Side-chain substitutions in a minibinder against a Thoeris anti-defense 2-like protein

The target was a Thoeris anti-defense 2-like domain-containing protein from Bacilli.

Target sequence: MTFEEILPGLKAKKKYVRTGWGGAENYVQLFDTIEQNGVALEVTPYFLINVSGEGEGFSMWSPTPCDVLATDWVEVDD

Starting binder sequence: GIPLILQLFYKDGKRYKLIVFEKRGGRFYPDFQREFRSEEDVLDWIDELRLEIEDSQYRREGKYHFVYLFARRKKQ

Co-folded model of the target and the binder:
């Protein structure tokens, strides 16, 4: 899928990965709220990338021009 | 002081990752991120920056722990 095609799913908080990433990248996901005492605070939407290995965890992620133009995006279940 | 949110992520045996949100134009946005080897290093950094923690929220998502610290810079 292209980045344009996955964008609605990203806005729905679905997880996506590029099959061409041969590394530790598991998925990217969009977030736009932080909950405080049962109330959702709106924040500027942002992406996190989940990675494996020594740096395992979540990091801030921004698409490169290559990511925006890529056609190898797939949805990650779970 | 200026309000901030510190979004902390960690998993057992892994590094602590933190995103700093700052308020701009009435809305929080993620400004930068840091990585720490331990919870103690996070607390030391918070003290070094003279942040006052006013509230916290905890959320678990799969194997990851999310801690949100609601903070302000101390005025003095």
């Amino acid at each position: 899928m292209t980045f344009e095609e996955i964008l609605p799913g990203l806005k729905a908080k679905k997880k996506y990965v590029r099959t061409g990433w041969g590394g530790a990248e598991n998925y990217v996901q969009l977030f736009d709220t932080i909950e405080q005492n049962g109330v959702a605070l709106e924040v500027t939407p942002y992406f996190l990338i989940n990675v494996s290995g020594e740096g395992e965890g979540f990091s801030m992620w921004s698409p490169t021009p290559c990511d925006v133009l890529a056609t190898d995006w797939v949805e990650v279940d779970d | 002081g200026i309000p901030l949110i510190l979004q902390l992520f960690y998993k057992d045996g892994k590094r602590y990752k933190l995103i700093v949100f700052e308020k701009r134009g009435g809305r929080f946005y993620p400004d930068f991120q840091r990585e720490f080897r331990s919870e103690e290093d996070v607390l030391d950094w918070i003290d070094e920056l003279r942040l006052e923690i006013e509230d916290s929220q905890y959320r678990r998502e799969g194997k990851y722990h999310f801690v949100y610290l609601f903070a302000r810079r101390k005025k003095q």

Every structure and outcome described here was predicted by a model, not measured in an experiment.

The first variant carried Q33S, in the binder's third strand, and its affinity in silico was on par with that of its parent, the starting design. Glutamine had rested against target M60 and hydrogen-bonded to its backbone. The shorter serine kept only the packing, which suggested that the hydrogen bond was dispensable.

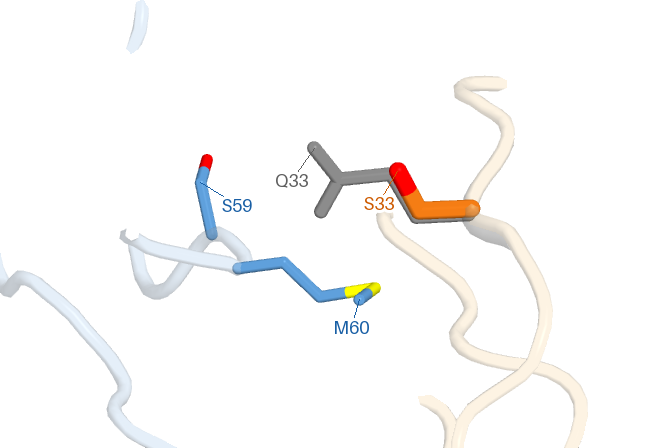
Q33S is shown near target S59 and M60, with the old side chain gray, the new one orange and target residues blue. In every panel, a dashed line is a polar contact in that particular model; the text follows the consensus of the predictions, so the two can differ.

The predicted effect of I46L, in the binder's helix, was that binding became neither stronger nor weaker. Neither isoleucine nor its isomer leucine made steady contact with the target, and the parent was retained.

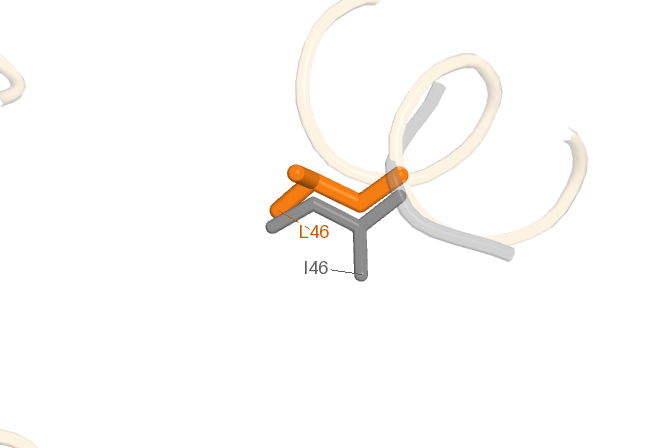
I46L is shown with no target residue close enough to draw.

For F28N, in the third strand, the model expected binding to fall. Asparagine still touched target V43 and paired with the backbone of target T44, but a second hydrogen bond to T44 disappeared, as did the salt bridge from binder R27 to target E42. A small polar amide was probably a poorer partner for valine than the ring had been.

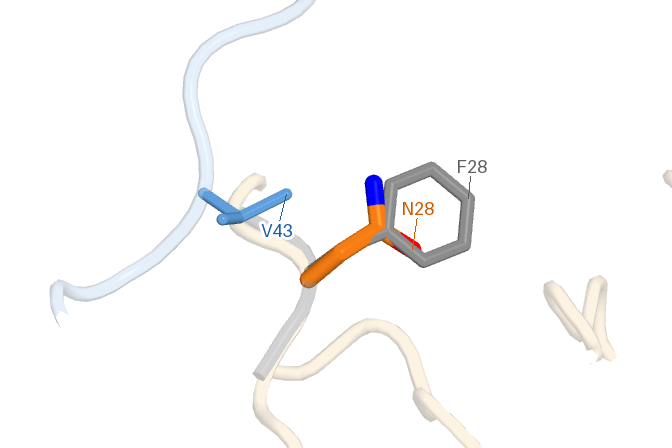
F28N is shown beside target V43.

The predicted consequence of combining F21Y in the second strand with F70T in the fifth was greatly weakened binding. In the parent, F21 lay against target I34, V43 and Y46, and F70 against target I34 and Q36. The variant could not be placed reliably on the target. Both substitutions added polarity around I34, but their effects could not be separated.

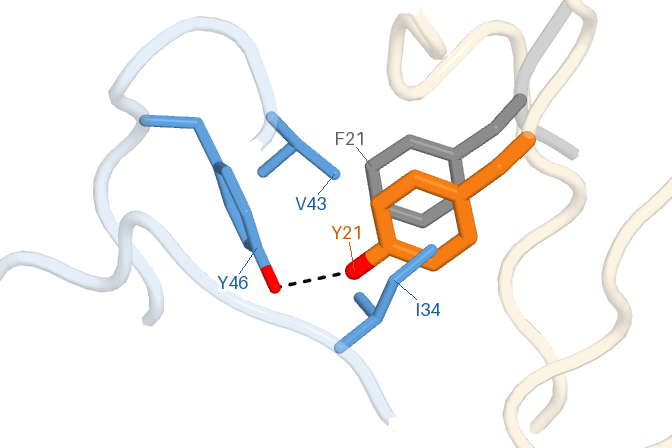
F21Y is shown with target I34, V43 and Y46.

In silico, the affinity of the I19Q variant declined sharply relative to the parent. This second-strand position still touched target M60, although binder P30 lost its contact with target Y46. A plausible cost was stripping water from an amide beside methionine without offering it a hydrogen bond in return.

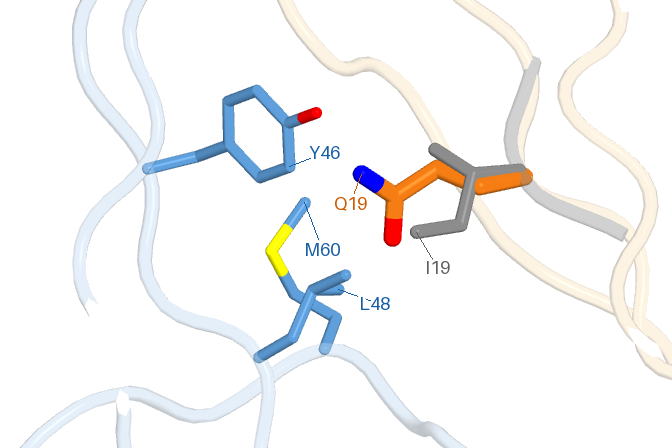
I19Q is shown with target Y46, L48 and M60.

The expected effect of F70Q was much weaker binding. The ring that had covered target I34 and Q36 was gone, and the modelled complex was too uncertain to reveal new contacts. Replacing F70 alone was thus enough for a large predicted loss, perhaps because a flexible amide could not supply its broad nonpolar face.

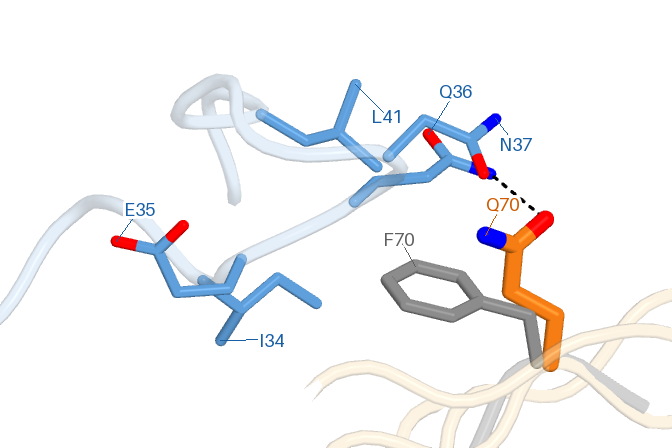
F70Q is shown with target I34, E35, Q36, N37 and L41.

For I19E, the model expected binding to fall steeply. As with glutamine, contact with target M60 survived while binder P30 lost target Y46. Since neutral and charged replacements both fared badly, the simplest inference was that position 19 needed a nonpolar side chain.

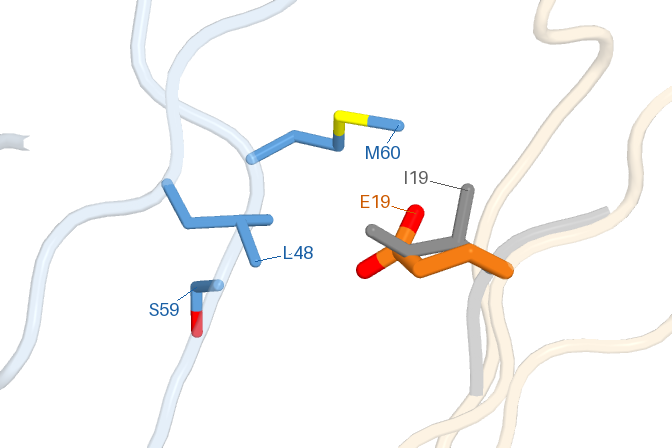
I19E is shown with target L48, S59 and M60.

The computed consequence of Q57E, in the fourth strand, was greatly strengthened binding, and this variant became the parent. Glutamate kept the packing against target Q36 and the hydrogen bond to the backbone of target N37, but gave up glutamine's other contacts with N37. Elsewhere, binder R15 engaged target E54 and G55 as binder K14 released target E56, and binder F28 traded one hydrogen bond to target T44 for backbone pairing with target E42. A carboxylate may have accepted the N37 backbone hydrogen bond more strongly, but the contacts did not clearly explain so large a gain.

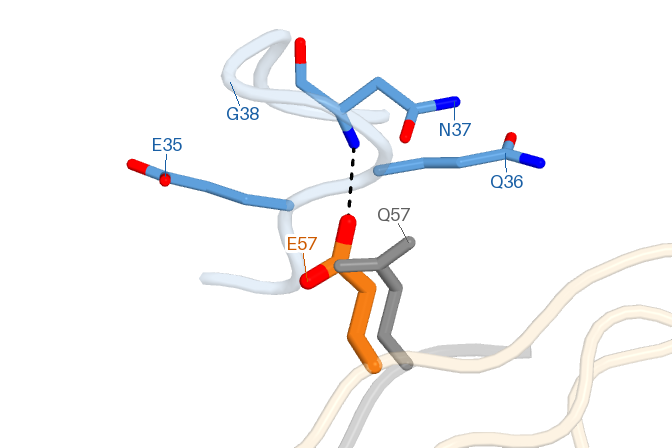
Q57E is shown with target E35, Q36, N37 and G38.

In silico, the Q33D variant's affinity was on par with the new parent. Aspartate kept both the packing against target M60 and the hydrogen bond to its backbone, though it did not touch target S59 as glutamine had in this parent. A negative charge seemed tolerable here, but the substitution was not carried forward.

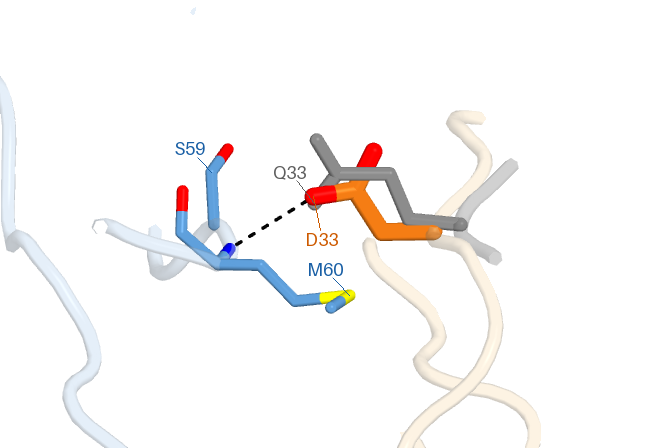
Q33D is shown with target S59 and M60.

The predicted effect of R37S, in a binder loop, was weaker binding. Neither residue touched the target steadily, so direct contacts offered no explanation. Arginine may have provided longer-range attraction to this acidic target, or small shifts, such as binder F70 leaving target L41, may have mattered.

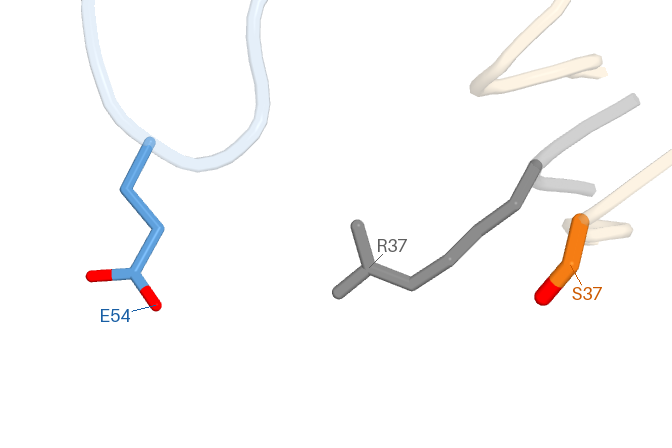
R37S is shown with target E54.

For P3D, in the first strand, the model expected binding to hold. Neither proline nor aspartate made lasting contact with the target, which probably explained why such different chemistry was tolerated. The parent stayed unchanged.

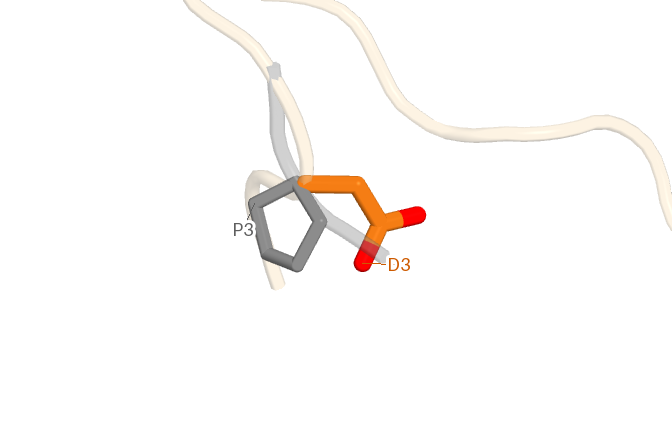
P3D is shown with no target residue near enough to draw.

The predicted consequence of F21H was weakened binding. Histidine still met target I34 and Y46 but no longer reached target V43. Its smaller, more polar ring apparently covered this hydrophobic patch less well than phenylalanine had.

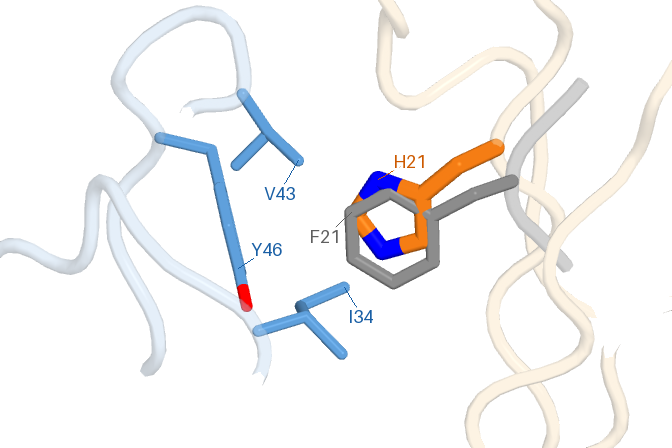
F21H is shown with target I34, V43 and Y46.

In silico, the Y29F variant's affinity declined relative to the parent. Both rings at this third-strand position lay against target T44, but in the variant binder R15 lost its contacts with target E54 and G55. Only a hydroxyl had been removed, hinting that polarity helped here, although tyrosine had shown no hydrogen bond to the target.

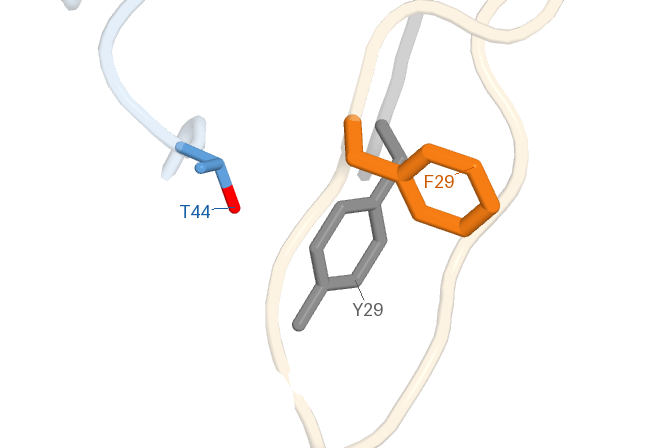
Y29F is shown beside target T44.

The expected effect of Y29H was stronger binding, and it joined Q57E in the parent. Histidine kept the packing against target T44 and added a hydrogen bond to it. Read alongside Y29F, this suggested that the position rewarded a ring with a polar atom placed to meet the threonine.

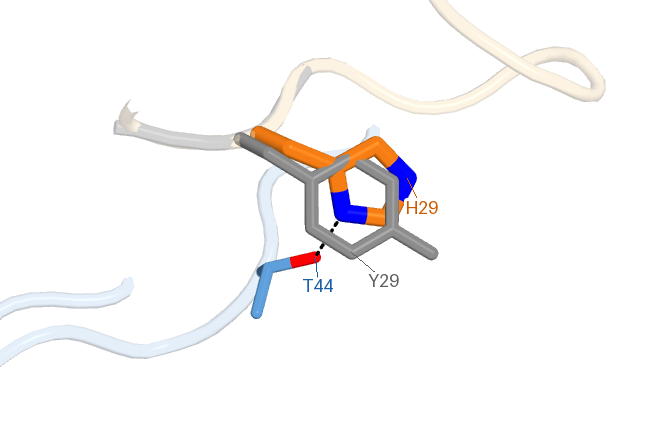
Y29H is shown beside target T44.

For Q33D, now tried on the parent containing H29, the model expected binding to hold. Aspartate again reproduced glutamine's packing and backbone hydrogen bond with target M60. Binder I19 gained contact with target L48, and binder P30 with target Y46, without evident benefit, so the parent was kept.

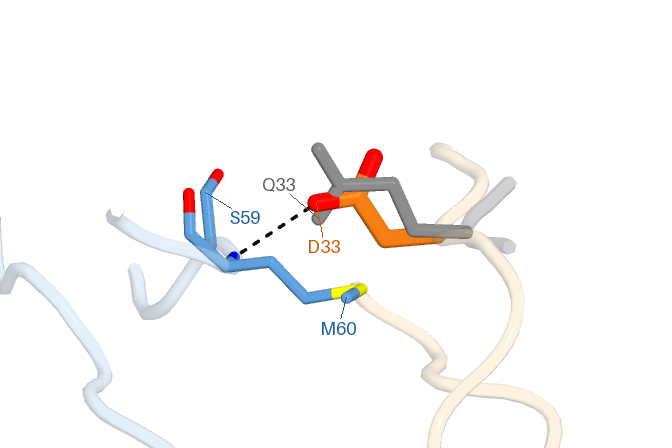
Q33D is shown again with target S59 and M60.

The modelled consequence of I19V together with Q33D was strengthened binding, and both were kept. Valine preserved the nonpolar contact with target M60. Aspartate held the hydrogen bond to the M60 backbone and touched both S59 and M60, while binder K17 gained contact with target F58. Because Q33D alone had been neutral on this parent, the gain probably required valine, either by itself or in partnership with aspartate. The two shorter side chains may have let the binder's sheet settle closer.

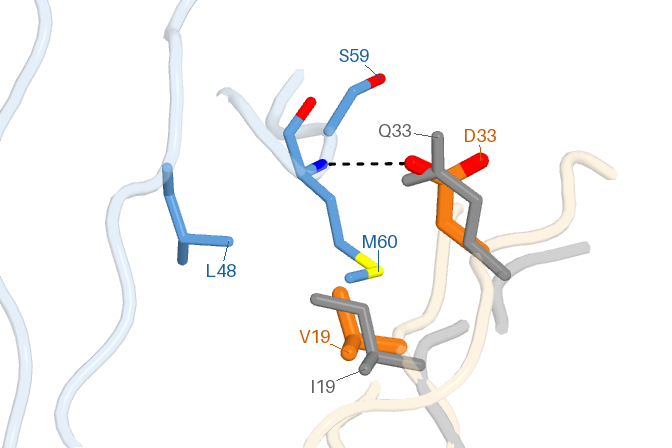
I19V and Q33D are shown with target L48, S59 and M60.

The best design overall therefore carried I19V, Y29H, Q33D and Q57E. It was predicted to bind far better than the starting design, with a confidently modelled interface.

Final binder sequence: GIPLILQLFYKDGKRYKLVVFEKRGGRFHPDFDREFRSEEDVLDWIDELRLEIEDSEYRREGKYHFVYLFARRKKQ

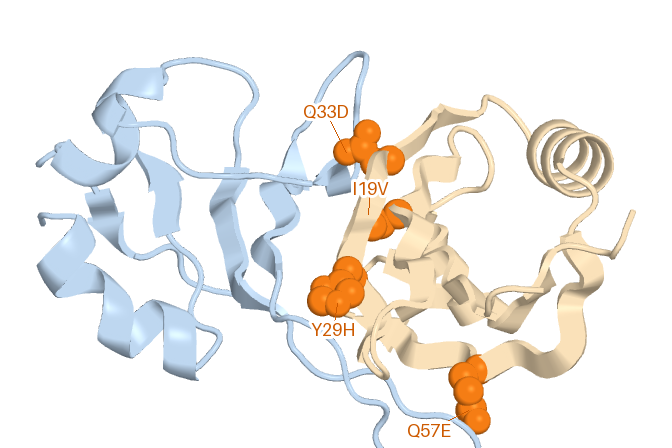
The final complex is shown with the target pale blue, the binder pale orange and the substituted side chains as orange spheres.

The predictions favored a binder sheet with a nonpolar center: phenylalanines at positions 21 and 70 around target I34, another at 28 against target V43, and a compact aliphatic residue at 19 against target M60. Binder F9, Y64 and F66 also covered target F58, although these positions were never varied.

Around that center, the predictions favored well-placed polar groups: glutamate at 57 meeting the backbone of target N37, histidine at 29 bonding to target T44, and the backbone at 28 pairing with target E42 and T44. Position 33 accepted glutamine, serine or aspartate, and positions 3 and 46 tolerated the substitutions tried. The changes they disfavored were more polar side chains at 19, 21, 28 or 70, a wholly nonpolar ring at 29, and serine in place of binder R37, even though that arginine made no steady contact with the target.